# Redesigning an antibody Fv against an OmpR/PhoB-type domain, mutation by mutation

The target is an OmpR/PhoB-type domain-containing protein from Lachnospiraceae; domains of this family are typically the DNA-binding part of bacterial response regulators. The binder is an antibody Fv, with a heavy chain (HC) and a light chain (LC). No binding measurement supports what follows: the structures and the outcomes are all computed. Residues are numbered sequentially along each chain as shown, not by an antibody scheme.

Target: MQNILEERVHFGKWDIEFKKKRMIYDGTEIVITDLQWDILEFLMSDSELSFSIKEIAYATNIEVYEAQIYVEELLKTIKEQTGSAIVQKNEERYSFVEITN

Starting Fv: VH: EVQLQESGPSLVKPSQTLSLTCSVTGDSVAYNDWSWIRKFPGNKLEYMGYIDYDGGTGYHPSLKSRISITRDTSKNQYYLQLNSVTTEDTATYYCARHMGNYWGQGTSVTVSS VL: DIVLTQSPATLSVTPGDSVSLSCRASQSIRNRLHWYQQKSHESPRLLIKYAKKSESGIPSRFSGSGSGTDFTLSINSVETEDFGMYFCQQGFEDIATFGGGTKLEIK

Predicted structure:
């Protein structure tokens, strides 16, 4: 079952279980905060869309002032723990990306 | 708990300036985006404009020549000023966080001679 | 500017009925559609963000669907407290706009 919306997403080395808030890269669990999880889940809700900081803040009820900091920390945490990326920043907009290398 | 409360006159004469205050508690005006939205007789809503966390503003095109949204972060308030009002500006005015995840109770403003 | 057309204008139902409210945009707004409820003598209340994302504390009988130009708010088994006005709002442009509303009333 391909679950774009609810249960589980698998691509490349990633295995993500939305209900359990659990992310695994290459067999290793990636630890992020509940707030970072909410951001990621929102970005993954439609992988063809990119979102501004204001849009992410509205979707997740994060203070707009701090939203960029939280999103950038998510990107940094993923890169540090995996050497890869799951969120891309382009011209102040953020999107989910499937990186298969 | 985030709360927003509008205050200002309930009656304004045509050609005068409408000035409203939104007082915010439970959140900081400096940290979020804030909106003014009005509801006309007949249940039509209009998004008037916003002030963002860094002080930038955006306004509805039909209001640009006569609207101003400002803030005072030390008082945790933001403001609506609408110049040169007409009877068509009679509405209930709401302040809201962002595009509307929290709303004030609304204040009824009548523009009449 | 983007026009949102809500239909029907009025929907008369009996509690327990399931209903769908329509919002159609004059051009694609992707997923930037939000739904609000306003009961008599109350301020609007956010129900659904980004077409499908329920706001915290909203009963599960409310759900949203659609993308692009055609959007639906569904209420499964209408409760007596659900009667009132429902508005859609687009967040695609810098300045949002609202639809004209649908009145949900008791039959």
């Amino acid at each position: 079952m391909q679950n774009i919306l609810e249960e589980r997403v698998h691509f490349g080395k990633w295995d993500i279980e939305f209900k359990k808030k659990r992310m695994i890269y290459d067999g290793t669990e990636i630890v992020i905060t509940d707030l970072q999880w909410d951001i990621l889940e929102f970005l993954m809700s439609d992988s063809e869309l990119s979102f501004s900081i204001k849009e992410i803040a509205y979707a997740t009820n994060i203070e707009v002032y701090e939203a960029q900091i939280y999103v950038e920390e998510l990107l940094k945490t993923i890169k540090e723990q995996t050497g890869s990326a799951i969120v891309q920043k382009n011209e102040e907009r953020y999107s989910f990306v499937e990186i298969t290398n | 708990e985030v709360q927003l409360q509008e205050s200002g006159p309930s009656l304004v004469k045509p050609s005068q300036t409408l000035s409203l205050t939104c007082s915010v508690t439970g959140d900081s005006v400096a940290y979020n985006d804030w909106s003014w939205i009005r509801k006309f007789p007949g249940n039509k809503l209009e998004y008037m404009g916003y002030i963002d966390y860094d002080g930038g503003t955006g306004y509805h095109p039909s209001l640009k020549s006569r609207i101003s949204i400002t803030r005072d972060t030390s008082k945790n308030q933001y403001y609506l000023q609408l110049n040169s009002v007409t009877t068509e500006d009679t509405a209930t005015y709401y302040c809201a966080r962002h595009m509307g995840n929290y709303w004030g109770q609304g204040t009824s403003v009548t523009v009449s001679s | 500017d983007i026009v949102l057309t809500q239909s029907p204008a009025t929907l008369s139902v009996t509690p327990g009925d399931s209903v769908s409210l329509s919002c159609r945009a004059s051009q694609s707004i992707r997923n930037r559609l939000h739904w609000y409820q306003q009961k008599s003598h109350e301020s609007p209340r956010l129900l659904i963000k980004y077409a499908k994302k329920s706001e915290s504390g909203i009963p599960s009988r409310f759900s949203g669907s659609g993308s692009g130009t055609d959007f639906t708010l569904s209420i499964n088994s209408v409760e007596t407290e659900d009667f009132g006005m429902y508005f859609c709002q687009q967040g695609f442009e810098d300045i949002a706009t609202f639809g004209g509303g649908t009145k949900l009333e008791i039959k």

The site centres on target Tyr58, which both chains touch. On one side, the heavy chain reaches Lys54 and the stretch from Asn61 to Glu66, which carries acidic Glu63 and Glu66. On the other, the light chain covers Phe42, the loop from Asp46 to Phe51, Glu55 and Ala59. In the starting model, HC Tyr31 and Asn32 sit along Glu63 to Tyr65, HC Asp33 and Asp52 pair with Lys54, and LC Tyr50 lies over Phe42, Glu55, Tyr58 and Ala59.

Each round changes the reference, meaning the best design so far. A variant that ranks better becomes the new reference; otherwise the reference stands.

1. The first round combines HC Asn32Thr in CDR-H1 with LC Arg32Lys in CDR-L1. The pair ranks worse, and the starting design remains the reference. HC Thr32 keeps its predecessor's contact with Glu63 and hydrogen bond to the Val64 backbone. LC Lys32 keeps the salt bridge with Glu55 and the contact with Phe51, but loses arginine's hydrogen bond to the Ser50 backbone. Elsewhere, HC Asp33 loses its salt bridge with Lys54, while LC Arg30 gains one with Asp46. The lost polar contacts may account for the drop, though the two mutations cannot be separated.

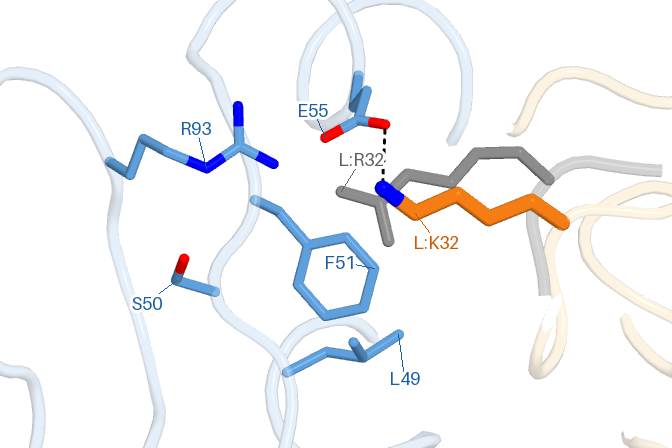
LC Arg32Lys beside target residues Leu49, Ser50, Phe51, Glu55 and Arg93, with the old side chain gray, the new one orange and the target blue. These views use one predicted model apiece and draw its polar contacts as dashes; the text counts only contacts that most of the models share.

2. HC Asp33Trp in CDR-H1 and LC Lys53Trp in CDR-L2 are introduced together. They are predicted to diminish binding severely, so the reference is unchanged. Before the change, HC Asp33 forms a salt bridge with Lys54 and LC Lys53 rests on Ala59. Afterwards the complex cannot be modelled reliably, so the new contacts are unknown. One plausible reading is that tryptophan at HC 33 gives up a charge that suits Lys54 and adds bulk, but the round does not show which mutation does the harm.

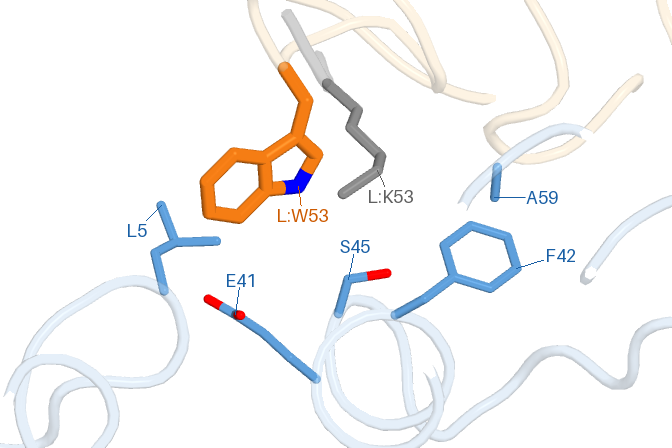
LC Lys53Trp laid onto the pose of the earlier design, near target residues Leu5, Glu41, Phe42, Ser45 and Ala59.

3. HC Tyr31Arg, in CDR-H1, is made alone. It brings a predicted gain and becomes the new reference. Tyr31 lies against Glu63 and Tyr65, and its backbone hydrogen-bonds with the backbones of Val64 and Tyr65. Arg31 keeps all of this, extends to Glu66, and forms salt bridges with both Glu63 and Glu66. A positive side chain facing two acidic residues is the likely reason for the improvement.

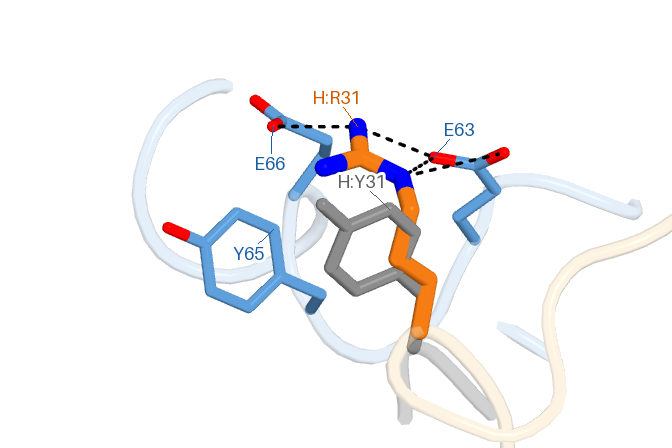
HC Tyr31Arg beside target residues Glu63, Tyr65 and Glu66.

4. HC Tyr53Arg in CDR-H2 is paired with HC Met99Pro in CDR-H3. The double mutant ranks far worse, and the Arg31 design stays as the reference. In that design Tyr53 covers Val64 and Tyr65, while Met99 sits against Tyr58. No trustworthy model of the variant's complex emerges, so its contacts cannot be compared. Both mutations replace side chains that meet largely nonpolar or aromatic surface, which may be why the prediction falls, but the blame cannot be divided.

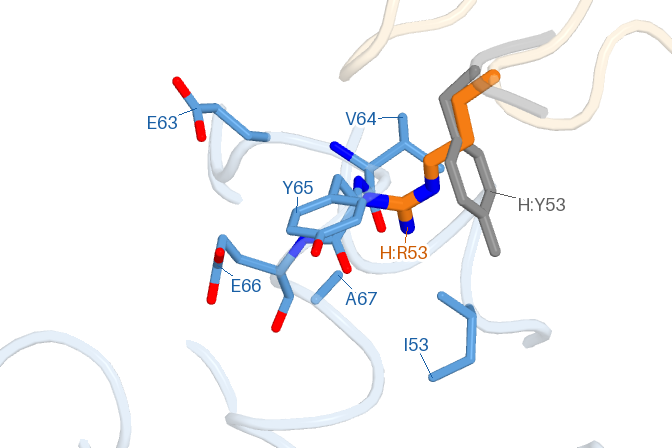
HC Tyr53Arg laid onto the pose of the earlier design, near target residues Ile53, Glu63, Val64, Tyr65, Glu66 and Ala67.

5. HC Asp33Ser in CDR-H1 joins LC Tyr50Phe in CDR-L2. The variant ranks level with the reference, which is kept. Ser33 has only slight contact with Lys54 and Val64, so the salt bridge to Lys54 is gone. Phe50 still covers Phe42, Phe51, Glu55, Tyr58 and Ala59, but without the hydroxyl it loses the hydrogen bond to the Glu55 backbone. The preserved aromatic surface may help to hold the ranking steady; LC Leu46 also gains contact with Tyr58.

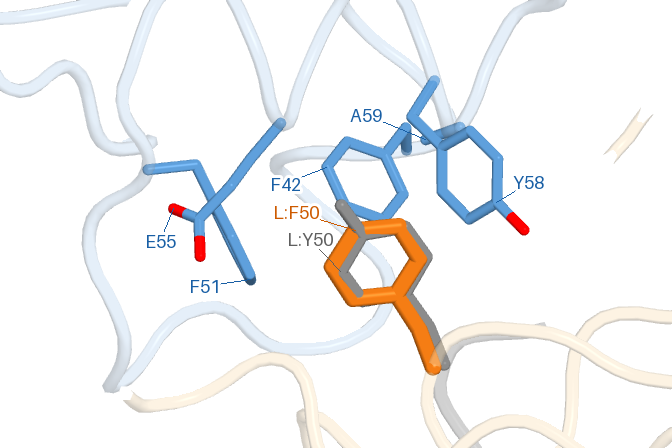
LC Tyr50Phe over target residues Phe42, Phe51, Glu55, Tyr58 and Ala59.

6. This round joins HC Asn32Asp in CDR-H1 to LC Ala51Ile in CDR-L2. Predicted binding is essentially unchanged, and the reference stands. Asp32 retains the contact with Glu63 and the hydrogen bond to the Val64 backbone, despite placing a negative charge near an acidic residue. Neither Ala51 nor Ile51 has a lasting contact with the target. Nearby, HC Arg97 gains a hydrogen bond to Asn61 while LC Lys49 loses its own. With the main contacts of Asn32 preserved, a flat result is reasonable.

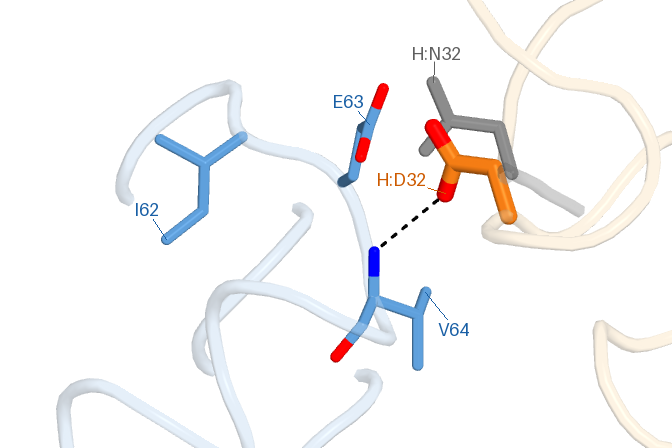
HC Asn32Asp beside target residues Ile62, Glu63 and Val64.

7. LC Lys53Pro, in CDR-L2, is tested alone. It is expected to hurt binding badly, and the reference does not change. Lys53 makes only slight contact with Phe42 and Ala59 in the reference, and Pro53 makes none that lasts. HC Arg31 also loses its contact with Glu66, and LC Asn31 its contact with Phe51. These losses look too small for so large a fall, so the contacts do not really explain it.

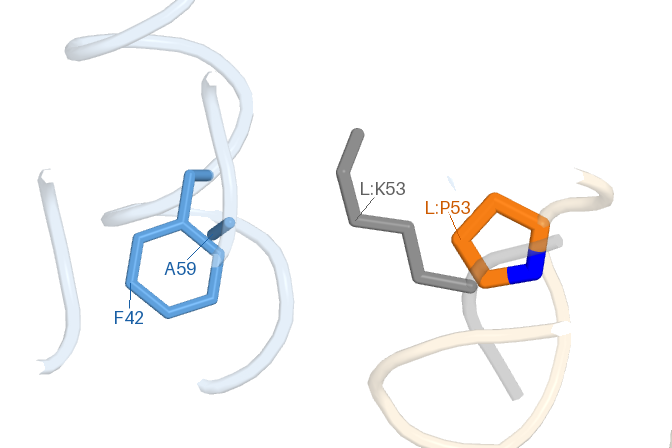
LC Lys53Pro near target residues Phe42 and Ala59.

8. HC Met99Ile in CDR-H3 comes with LC Arg30Glu in CDR-L1. Together they are predicted to boost binding, and this design becomes the reference. Ile99 rests against Tyr58 just as Met99 does, and Glu30 keeps arginine's contact with Leu49. The one new interaction is a salt bridge between LC Lys52 and target Asp46. The direct contacts are otherwise so similar that they give no clear reason for the gain, nor do they show which mutation supplies it.

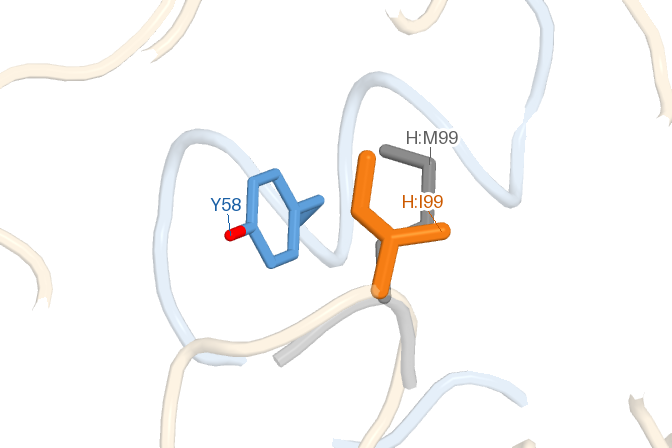
HC Met99Ile beside target residue Tyr58.

9. HC Arg31Ser in CDR-H1 and LC His34Lys in CDR-L1 are made together. The result is a large predicted loss, and the reference remains in place. Arg31 had salt bridges with Glu63 and Glu66, backbone hydrogen bonds with Val64 and Tyr65, and contact with Tyr65; Ser31 has no lasting contact at all. Lys34 keeps only a slight touch on Tyr58, where His34 had rested firmly. The modelled binder also settles in a different position, and HC Asn32 lets go of Glu63 and Val64. Small, uncharged serine cannot replace arginine's reach or charge, although Lys34 may share the blame.

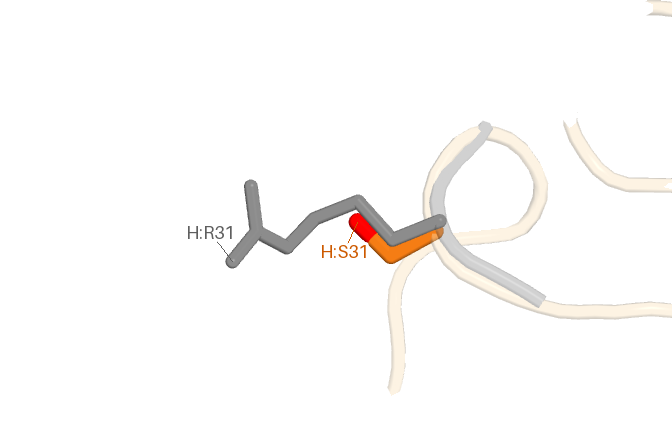
HC Arg31Ser, with the old binder laid onto the new pose and no target residue close enough to be drawn.

10. HC Gly100Ser in CDR-H3 is combined with LC Lys49Val, a framework position. The pair ranks about the same as the reference, which is retained. Lys49 hydrogen-bonds to the backbones of Tyr58 and Ala59 and to Asn61; Val49 only grazes Ala59. Gly100 has slight contact with Tyr58, and Ser100 none that persists. HC Asn101 loses Tyr58 and Asn61 too, but HC Asp33 gains a hydrogen bond to Tyr58 and LC Lys52 gains contact with Ser45. These new contacts may offset part of the loss.

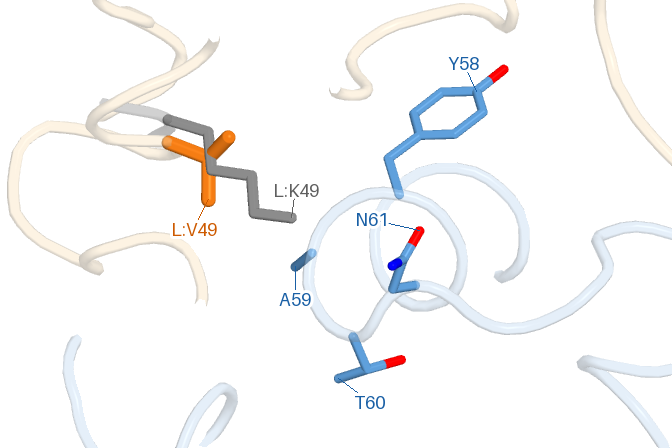
LC Lys49Val near target residues Tyr58, Ala59, Thr60 and Asn61.

11. HC Asn101Arg, in CDR-H3, is a single mutation. It is expected to reduce affinity, so the reference is not replaced. Asn101 sits against Tyr58 and hydrogen-bonds to Asn61, whereas Arg101 has only slight contact with Asn61. HC Ile99 also loses its hold on Tyr58. The larger, charged side chain probably fits this crowded, uncharged spot less well than compact asparagine.

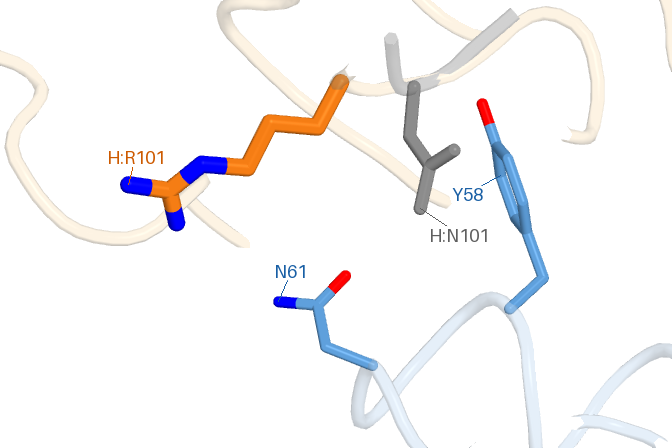
HC Asn101Arg beside target residues Tyr58 and Asn61.

12. LC Lys52Tyr, in CDR-L2, is also made alone. It leaves the predicted ranking about where it was, and the reference carries on. Lys52 has a salt bridge with Asp46 and a hydrogen bond to the Ser45 backbone. Tyr52 gives up the salt bridge, but lies against Gln2 and Ser45 and hydrogen-bonds to Ser45. The new contacts seem to compensate for the lost charge pairing.

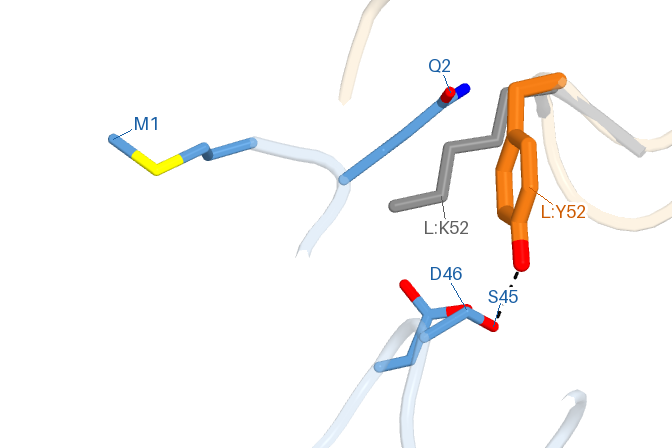
LC Lys52Tyr near target residues Met1, Gln2, Ser45 and Asp46.

13. HC Asn32Arg in CDR-H1 is joined by HC Gly100Leu in CDR-H3. This double mutant ranks far worse, and the reference holds. Arg32 still touches Glu63, but its hydrogen bond moves from the Val64 backbone to that of Ile62. Beside it, Arg31 loses its backbone hydrogen bonds with Val64 and Tyr65 and its salt bridge with Glu66. Leu100 has no steady contact. The bulk of Arg32 may disturb its neighbour, though Leu100 could contribute as well.

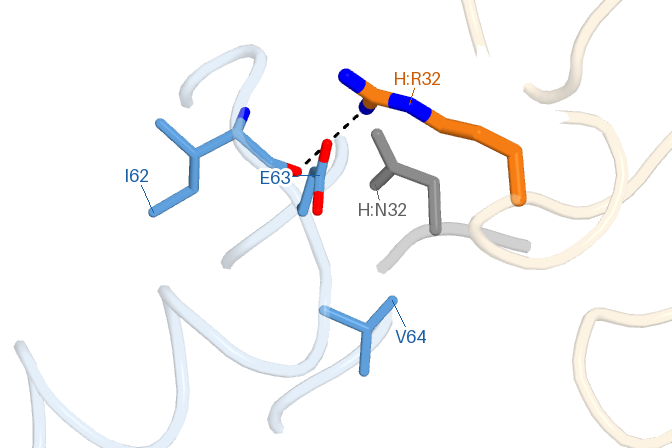
HC Asn32Arg beside target residues Ile62, Glu63 and Val64.

14. HC Tyr50Phe in CDR-H2 and LC Tyr50Lys in CDR-L2 are tried as a pair. They are predicted to weaken binding greatly, and the reference is untouched. HC Tyr50 has only slight contact with Lys54. LC Tyr50 does far more, covering Phe42, Phe51, Glu55, Tyr58 and Ala59 and hydrogen-bonding to the Glu55 backbone. The variant's complex cannot be placed with confidence. Lysine has no aromatic ring to cover this surface, which makes the light-chain mutation the likelier culprit, but not a proven one.

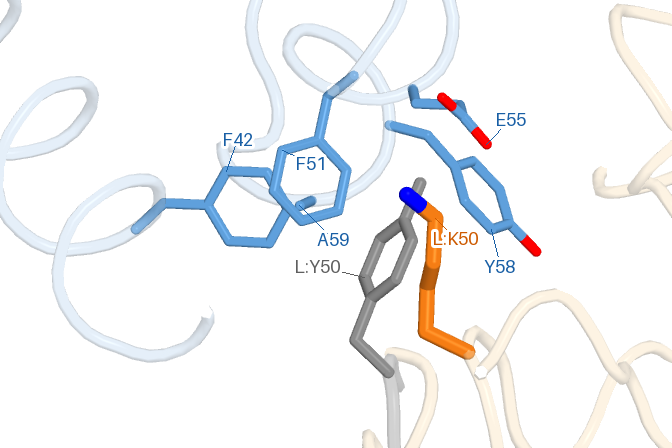
LC Tyr50Lys near target residues Phe42, Phe51, Glu55, Tyr58 and Ala59.

15. HC Arg31Tyr, in CDR-H1, restores the starting residue in the current reference. The two designs rank about equally, and the reference is kept. Tyr31 holds on to Glu63, Tyr65 and the backbone hydrogen bonds with Val64 and Tyr65, but loses the contact with Glu66 and both salt bridges. By charge alone a loss would be expected, as the reverse change helped in the starting design. The contacts do not say why the advantage disappears here.

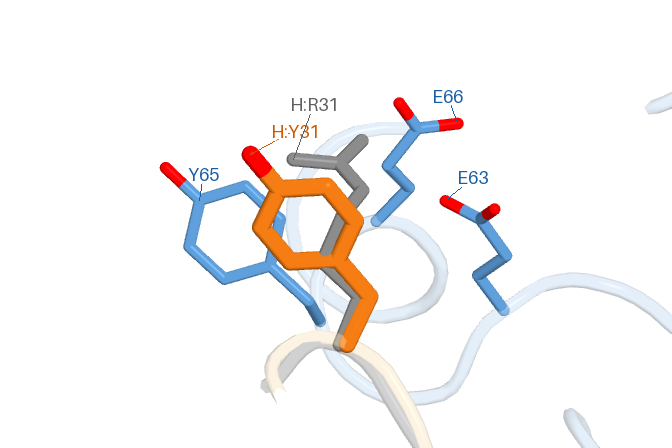
HC Arg31Tyr beside target residues Glu63, Tyr65 and Glu66.

The overall best is therefore the design from round 8, carrying HC Tyr31Arg/Met99Ile and LC Arg30Glu. It is predicted to be far better than the starting Fv, and its modelled interface is confident.

Final Fv: VH: EVQLQESGPSLVKPSQTLSLTCSVTGDSVARNDWSWIRKFPGNKLEYMGYIDYDGGTGYHPSLKSRISITRDTSKNQYYLQLNSVTTEDTATYYCARHIGNYWGQGTSVTVSS VL: DIVLTQSPATLSVTPGDSVSLSCRASQSIENRLHWYQQKSHESPRLLIKYAKKSESGIPSRFSGSGSGTDFTLSINSVETEDFGMYFCQQGFEDIATFGGGTKLEIK

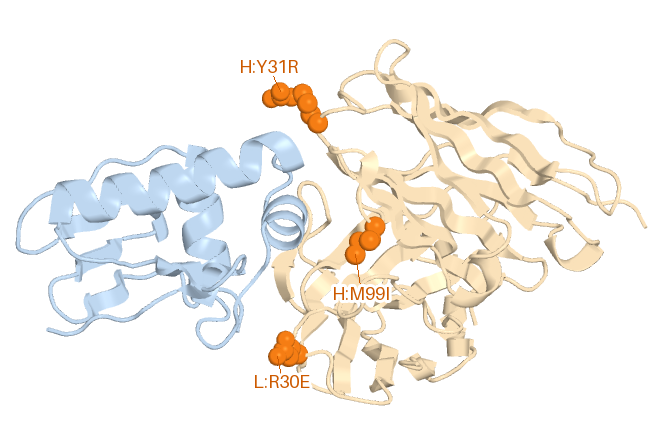
The whole final complex, with the target pale blue, the binder pale orange and the side chains that differ from the start shown as orange spheres.

What the predictions favor is a binder that surrounds Tyr58 and uses the backbone and charges around it. At HC 31, the side chain should reach Glu63 and Tyr65: arginine and tyrosine both serve, arginine's edge depends on the rest of the design, and serine appears in a variant that fails badly. At HC 32, a small polar residue that bonds to the Val64 backbone seems suitable; arginine is a risk, though it was tested only alongside another mutation.

Around Tyr58, HC 99 accepts isoleucine in a design that improves, while proline appears in one that collapses. HC 101 favors compact, polar asparagine over arginine, the clearest lesson here because that mutation was made alone. LC 50 calls for an aromatic ring: phenylalanine is tolerated, whereas lysine accompanies a large loss. LC 53 is best left as lysine, since proline alone is very damaging for reasons the contacts do not reveal.

Other positions look more forgiving. The charge pairing of HC Asp33 with Lys54 and of LC Lys52 with Asp46 can each be lost without a clear penalty, as can the hydrogen bonds of LC Lys49, although the changes at HC 33 and LC 49 were tested with partners. What to avoid, then, is bulk or charge pushed in beside Tyr58 and Asn61, and the loss of the side chains that cover Tyr58 or follow the edge from Glu63 to Tyr65.